# Fitting a nanobody to the P92–P117 face of an SRPBCC domain

Target, an SRPBCC domain-containing protein from Micrococcales: MISMPVTGSTRVEDGVGIVTVTTECSTSLDDLWEAITAPERLARWFGQIQPKDDDAAMYDASLSTGWSGIIRVDLCEPPRVIRATFVDETEPPTVVSAVLAATGNGSQLTIEERGLPTDDLTVYVAGWHAQVDQLVAGLSGATPIEWRPRWEQLRADYRNRPPVQQ

Starting binder, a nanobody of 121 residues: QVQLVESGGGLVQAGGSLRLSCAASGFSVSYNPFWWYRQAPGKEREWVAAIRYDGGITWYADSVKGRFTISRDNAKNTVYLQMNSLKPEDTAVYYCNVKRKFPMSPKEEYWGQGTQVTVSA

Computed backbone of the complex, before any changes:
Amino acid sequence: MISMPVTGSTRVEDGVGIVTVTTECSTSLDDLWEAITAPERLARWFGQIQPKDDDAAMYDASLSTGWSGIIRVDLCEPPRVIRATFVDETEPPTVVSAVLAATGNGSQLTIEERGLPTDDLTVYVAGWHAQVDQLVAGLSGATPIEWRPRWEQLRADYRNRPPVQQ
Amino acid sequence: QVQLVESGGGLVQAGGSLRLSCAASGFSVSYNPFWWYRQAPGKEREWVAAIRYDGGITWYADSVKGRFTISRDNAKNTVYLQMNSLKPEDTAVYYCNVKRKFPMSPKEEYWGQGTQVTVSA
């Protein structure tokens, strides 16, 4: 059995930080889509997501990482693309995109978060990497990985990589 | 290294004014929210003022509304607290603070060492 590693990268564009995480999953494209969009599936790995009564594209969110705010879906093209803006009262909004593709043995997920502070992107790429590890473990029936210890390990790993010039 | 350094405290008579500064290094004050807190001897630290990441909205505790103004100067990488009509009850150590929390991060929180403000009757 060969597991595909989650990979991550960081970059700066136009003065804002961007992190990208990519993984391959053994599940079908449609199952992966359900896992990242359906509230009951998101509750297993991502957080509590509830529609707002006054806007069909808006969701109240309470994430497993402790973030709370509003998610506004900007684009949804099932089963391949969803893009959403994450908003709270004080922080800059960030835009999260997920792109899915079928592969020969399953599916591929690429997540990008854009709009981050640039002083230390390892915080955020490690965060998404650890969160995607949670998703992947759940899809494969493996033991869930605790997010915070995984984040600490991954952040150290990302800090030891040479920076990518742009 | 993120670092916050407060200055501008001192002794002032009631009714007077002071301007506190919070100089930031290791990150930009632009595009980050900031808070001011204060702590009087023997009391819990209490929130005073906040400024949104873009500078577009400010918030104040009821006890300081109309007297205190939070602002920032991106070119100097500094956040300010202008304190007018000071009262003896404003006597405290004042701290600037930045908190950041994004969807997939731990809470990031940084504090300065504080600057003493003493308001005499």

Both chains are numbered sequentially from their first residue, so the binder's numbers do not follow an antibody scheme. Everything below, structures and binding changes alike, was computed by a structure prediction model; nothing was measured in a laboratory.

## The target surface

SRPBCC domains are known for a fold that encloses a hydrophobic cavity. The surface used here combined greasy and acidic features. The target's loop from T90 to P93 carried E91 and two prolines. Nearby lay P117, D119 and the helix residue Y124, and further along were the aromatic residues W67, F86, W128, W147 and W151.

In the starting model, the binder's CDR1 and CDR2 met the T90–P93 loop, with Y53 pairing backbone to backbone with T90. CDR3 covered the rest: R100 formed a salt bridge with D119, F102 reached P117 and Y124, and P103, M104 and P106 lay against the aromatic residues. Each step below tested replacements on the best design so far, called the reference.

## CDR1 and the tip of CDR3

The first step made four replacements together: Y31→F and N32→Y in CDR1, and P103→L and S105→A in CDR3. Y31 had touched the target's P92, and N32 had no steady contact. P103 had lain against W67 and F86, with its backbone hydrogen-bonded to T65, while S105 had touched Y124.

Carrying all four, the binder was predicted to bind better than the reference, and it became the new one. F31 now also met V16, L116 and P117, Y32 reached P117, and L103 added L63 and E113 while keeping its backbone bond. A105 still touched Y124. The extra nonpolar contact probably helped, but the step could not divide the credit among the four.

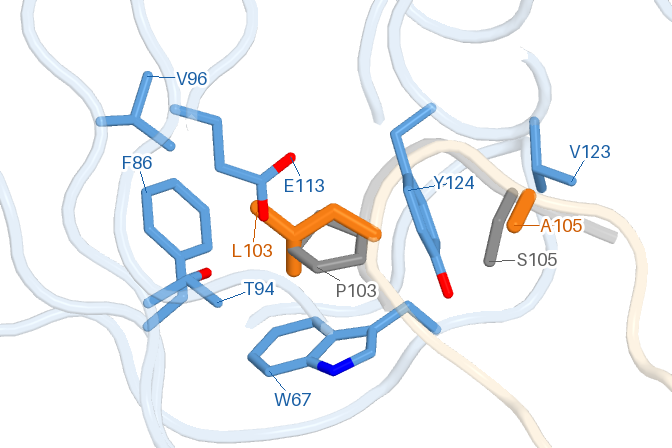
P103→L and S105→A in CDR3, old side chains in gray and new ones in orange, near the target's W67, F86, E113 and Y124 in blue. The close-ups each come from a single predicted structure, whose polar contacts are dashed; only those that persist from model to model count as bonds in the text.

## CDR2 at T90 and the flanks of CDR3

The next step was R52→N in CDR2, where R52 had rested on the target's T90. For binding to the target, this replacement was predicted to be beneficial, and N52 was carried forward. It kept the contact with T90, while the neighboring R100 moved its salt bridge from D119, lost in the previous step, to E91. A shorter, uncharged polar side chain may simply sit more easily beside T90.

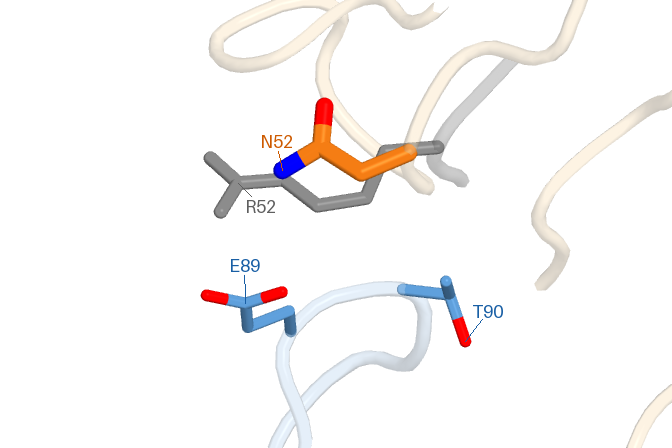
R52→N in CDR2, beside the target's E89 and T90.

K101→R followed in CDR3. The K101 side chain had hydrogen-bonded to the backbone of T65 and lain against G66 and W67, while its own backbone bonded to E91. What K101→R did, basically, was leave predicted binding about as it was, so K101 stayed. R101 bonded to the backbone of G66 instead, and kept W67 and the backbone bond to E91. Both side chains are long and positively charged, which probably explains the small effect.

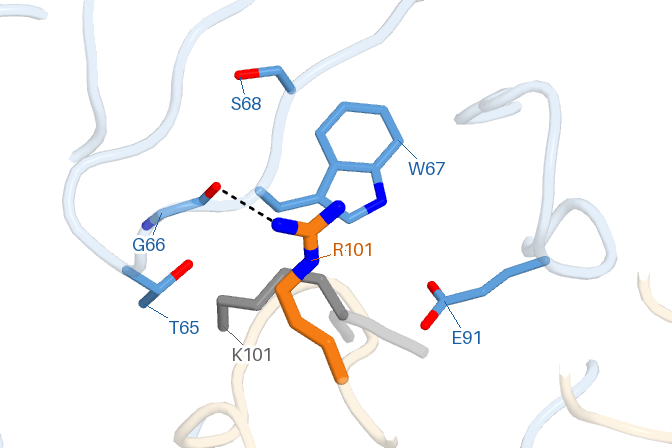
K101→R in CDR3, near the target's T65, G66, W67 and E91.

Then came A105→I, at a position where the small alanine touched the target's Y124. The A105→I variant showed poorer predicted binding, and the reference was unchanged. I105 kept Y124 and added V123, so contact was not what it lacked. The bulkier side chain may have been too large for the space, and R100 also lost its salt bridge with E91.

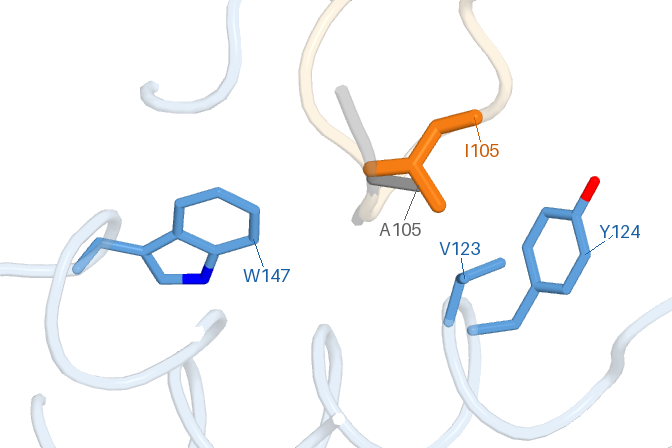
A105→I in CDR3, near the target's V123, Y124 and W147.

## Around P92 and P117

Four replacements were then made at once: F31→I and Y32→I in CDR1, Y53→R in CDR2, and F102→Y in CDR3. In the reference, F31 met V16, L116 and P117, and Y32 met P117. Y53 paired with the backbone of T90 and covered E91, P92 and P93, while F102 lay on P117 and Y124.

Carrying these four, the binder was predicted to bind far worse than the reference, and none was kept. I31 held only P117, I32 had no steady contact, and R53 lost both T90 and P93. Y102, by contrast, gained a hydrogen bond to E91. The lost aromatic contacts are a likely cause, though this step alone could not say which mattered most.

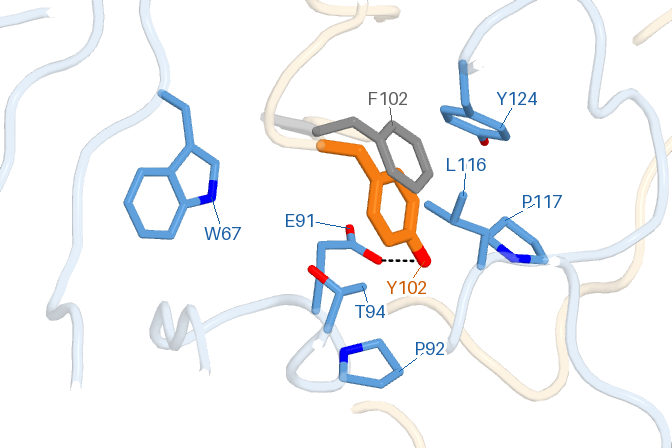
F102→Y in CDR3, near the target's E91, P117 and Y124.

N52→F returned to the CDR2 position facing T90, where asparagine now sat. For binding to the target, it was predicted to be strongly harmful, and N52 stayed. F52 touched both E89 and T90, yet F31 lost V16 and W59 lost T90. A large nonpolar ring is probably a poor match for the polar T90 and charged E89.

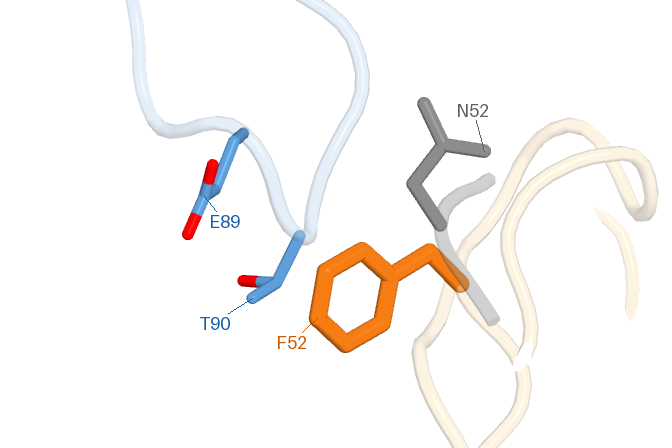
N52→F in CDR2, beside the target's E89 and T90.

F31→I was next tried alone, replacing the phenylalanine that touched V16, L116 and P117. What it did, basically, was sharply reduce predicted binding, so F31 stayed. I31 kept only P117. Isoleucine is nonpolar too, so the smaller, nonaromatic side chain probably could not span the same patch.

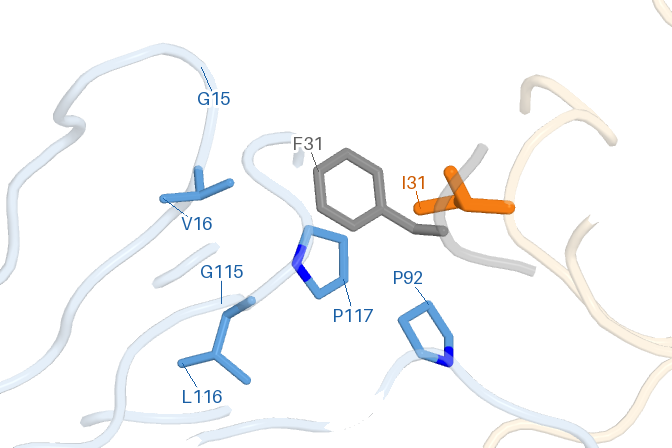
F31→I in CDR1, near the target's V16, P92, L116 and P117.

## The L103 pocket and its CDR1 neighbor

L103→F tested the CDR3 position that lay against L63, W67, F86 and E113, with its backbone bonded to T65. The L103→F variant showed poorer predicted binding, and L103 stayed. F103 kept every one of those contacts and added W128, so the pocket was still occupied. The bulkier ring may have fitted less comfortably.

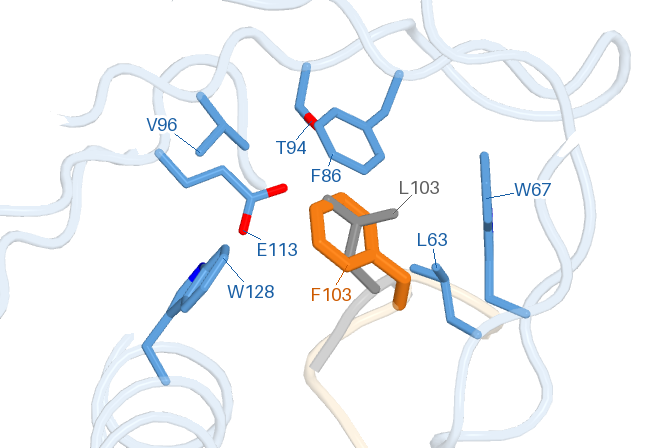
L103→F in CDR3, near the target's L63, W67, F86 and W128.

Y32→S then replaced the CDR1 tyrosine that rested on P117. Carrying it, the binder was predicted to bind worse than the reference, so Y32 was retained. S32 had no steady contact with the target. Serine is small and polar, and probably could not replace the tyrosine ring against proline.

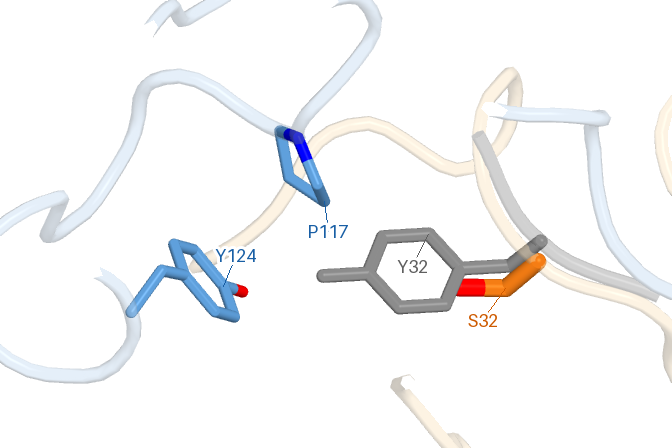
Y32→S in CDR1, near the target's P117 and Y124.

L103→M went back to the same pocket, again starting from leucine. For binding to the target, it was predicted to be inconsequential, and the reference stood. M103 preserved the contacts with L63, W67, F86 and E113 and the backbone bond to T65. Methionine is also nonpolar and of similar size, which fits the result. R100 lost its salt bridge with E91 here too, without a clear penalty.

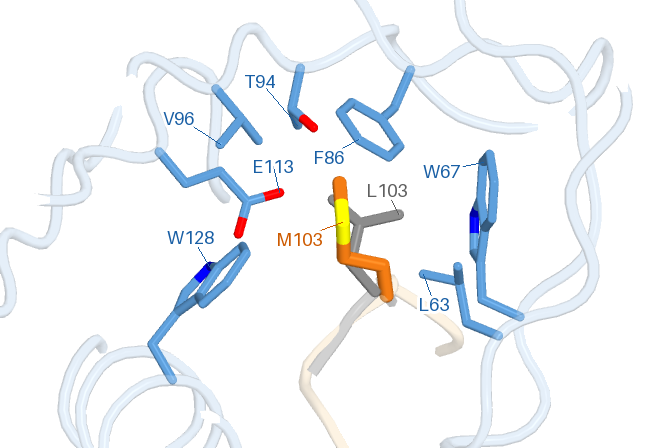
L103→M in CDR3, near the target's L63, W67, F86 and E113.

## Position 102, between P117 and Y124

F102→P replaced the CDR3 phenylalanine that lay on P117 and Y124. What it did, basically, was leave predicted binding about as it was, and F102 stayed. P102 kept Y124 but lost P117, which R100 now touched instead. That compensation may be why the loss of the ring cost so little.

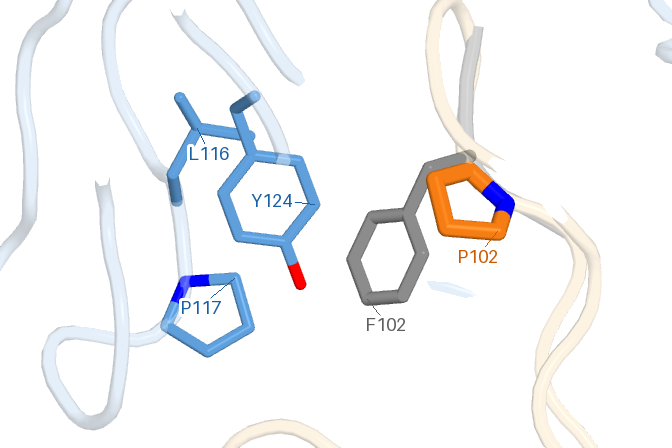
F102→P in CDR3, near the target's L116, P117 and Y124.

F102→D put an acid in the same place. The F102→D variant showed poorer predicted binding and was not kept. D102 still touched Y124, but it lay close to the target's E91 and E113. Repulsion between like charges is the probable reason.

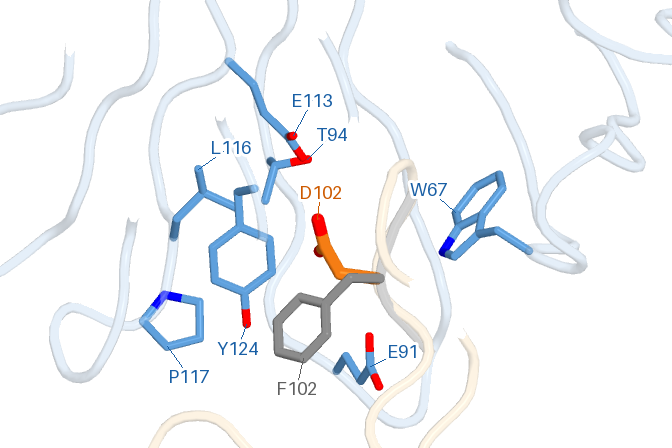
F102→D in CDR3, near the target's E91, E113 and Y124.

F102→Y, earlier part of a group, was then tested alone. Carrying it, the binder was predicted to bind about like the reference, which stayed in place. Y102 touched E91, T94, L116, P117 and Y124, while R100 lost its salt bridge with E91. These gains and losses may have offset each other.

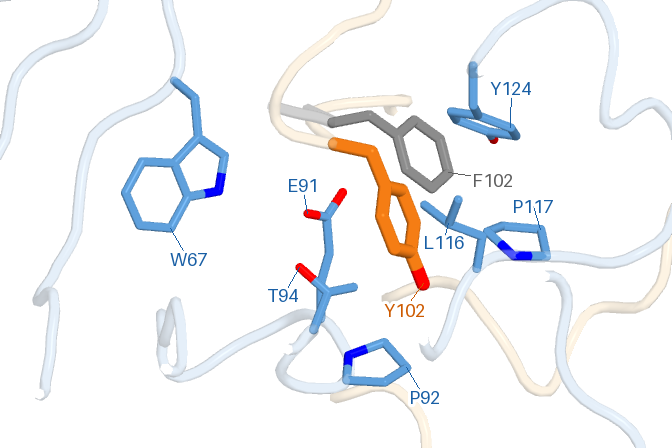
F102→Y in CDR3, near the target's E91, T94, L116, P117 and Y124.

## The CDR2 turn and the base of CDR3

Y53→R was also tested alone, at the CDR2 residue that paired with T90 and covered E91, P92 and P93. For binding to the target, it was predicted to be strongly harmful, and Y53 stayed. R53 touched only P92, and the backbone pairing with T90 was gone. Arginine's charge did not earn a salt bridge with E91, and it probably served the prolines less well than an aromatic ring.

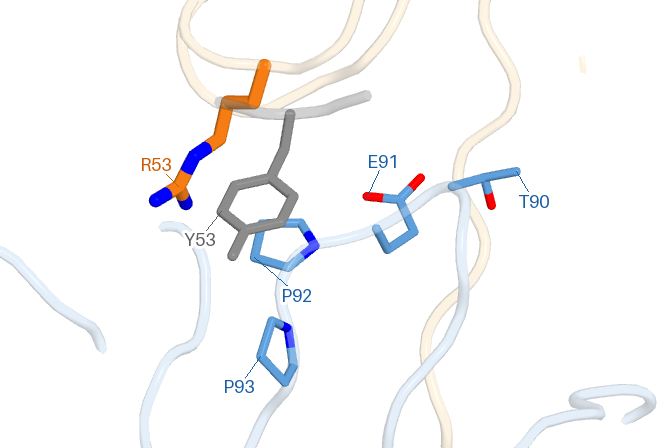
Y53→R in CDR2, near the target's T90, E91, P92 and P93.

K107→P changed a CDR3 residue with no steady target contact. What it did, basically, was boost predicted binding, and P107 joined the reference. It made no steady contact either. F31 regained P92, but K101 lost its side-chain bond to T65, so the contacts do not account for the gain. Proline is more rigid than lysine and may have steadied the loop.

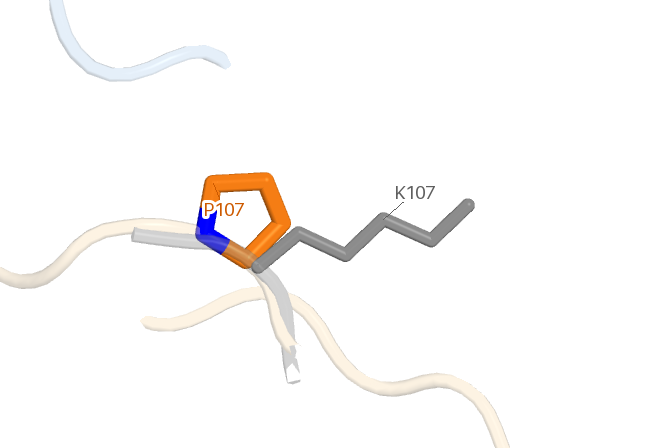
K107→P in CDR3, with no target residue close enough to be drawn.

F102→Y was repeated with P107 in place, where F102 again lay on P117 and Y124. The variant now showed poorer predicted binding, and F102 stayed. Y102 again gained E91, T94 and L116, but F31 lost P92 and W59 lost E89. The contacts do not settle why a replacement that was neutral before became unfavorable here.

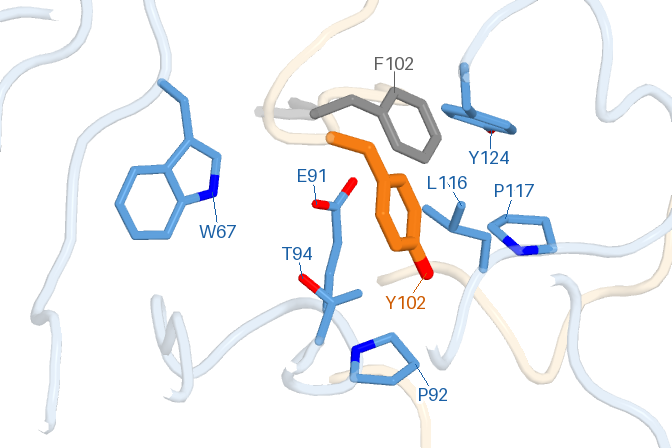
F102→Y in CDR3 with P107 present, near the target's E91, L116, P117 and Y124.

I57→Y changed a CDR2 residue that made only marginal contact with E89. Carrying it, the binder was predicted to bind about like the reference, so I57 stayed. Y57 had no steady contact. The position probably lies too far out on the edge to matter much.

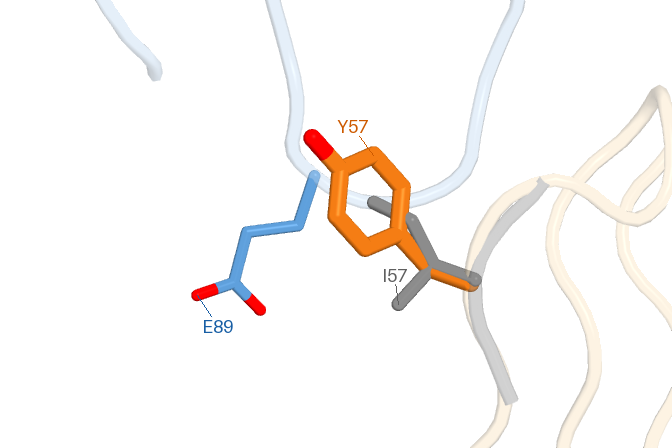
I57→Y in CDR2, near the target's E89.

The best design overall was therefore the reference with P107. It differed from the start by Y31→F, N32→Y, R52→N, P103→L, S105→A and K107→P, and was predicted to bind far better.

Final binder: QVQLVESGGGLVQAGGSLRLSCAASGFSVSFYPFWWYRQAPGKEREWVAAINYDGGITWYADSVKGRFTISRDNAKNTVYLQMNSLKPEDTAVYYCNVKRKFLMAPPEEYWGQGTQVTVSA

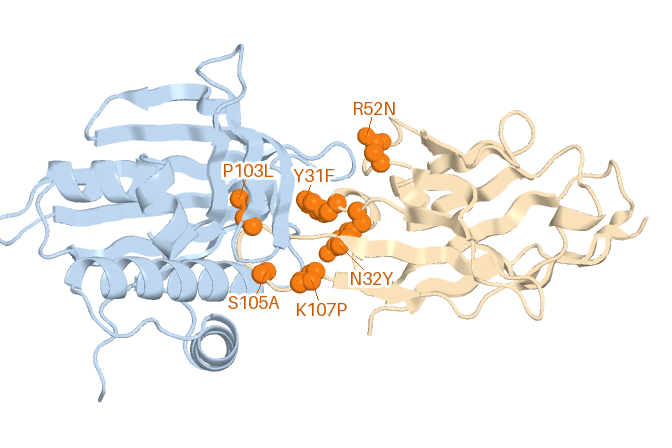
The whole final complex, with the target in pale blue, the binder in pale orange and the changed side chains as orange spheres.

## What this target wants from a binder

The predictions favor aromatic side chains from CDR1 and CDR2 against the target's proline-rich surface. F31 should span V16, L116 and P117, since isoleucine was much worse. Y32 is worth keeping over serine, and Y53 over arginine, at P117 and at the T90–P93 loop respectively. Beside T90, position 52 favored a small polar residue: asparagine outranked both arginine and phenylalanine.

In CDR3, position 103 wants a flexible, medium-sized nonpolar side chain for the L63, W67 and F86 pocket. Leucine and methionine ranked alike, while phenylalanine was worse. Position 105 should stay small, as isoleucine was unfavorable. The separate benefits of L103 and A105 over the original residues remain unproven, because they arrived with the CDR1 changes.

Position 102 is more forgiving but should not carry an acid near E91 and E113, and tyrosine there depended on the rest of the loop. A long, positive side chain suits position 101. R100's salt bridge is a poor guide to ranking, since its link to E91 vanished in neutral steps as well as unfavorable ones. Finally, P107 shows that a residue without target contact can still matter, perhaps by shaping the loop that makes the contacts.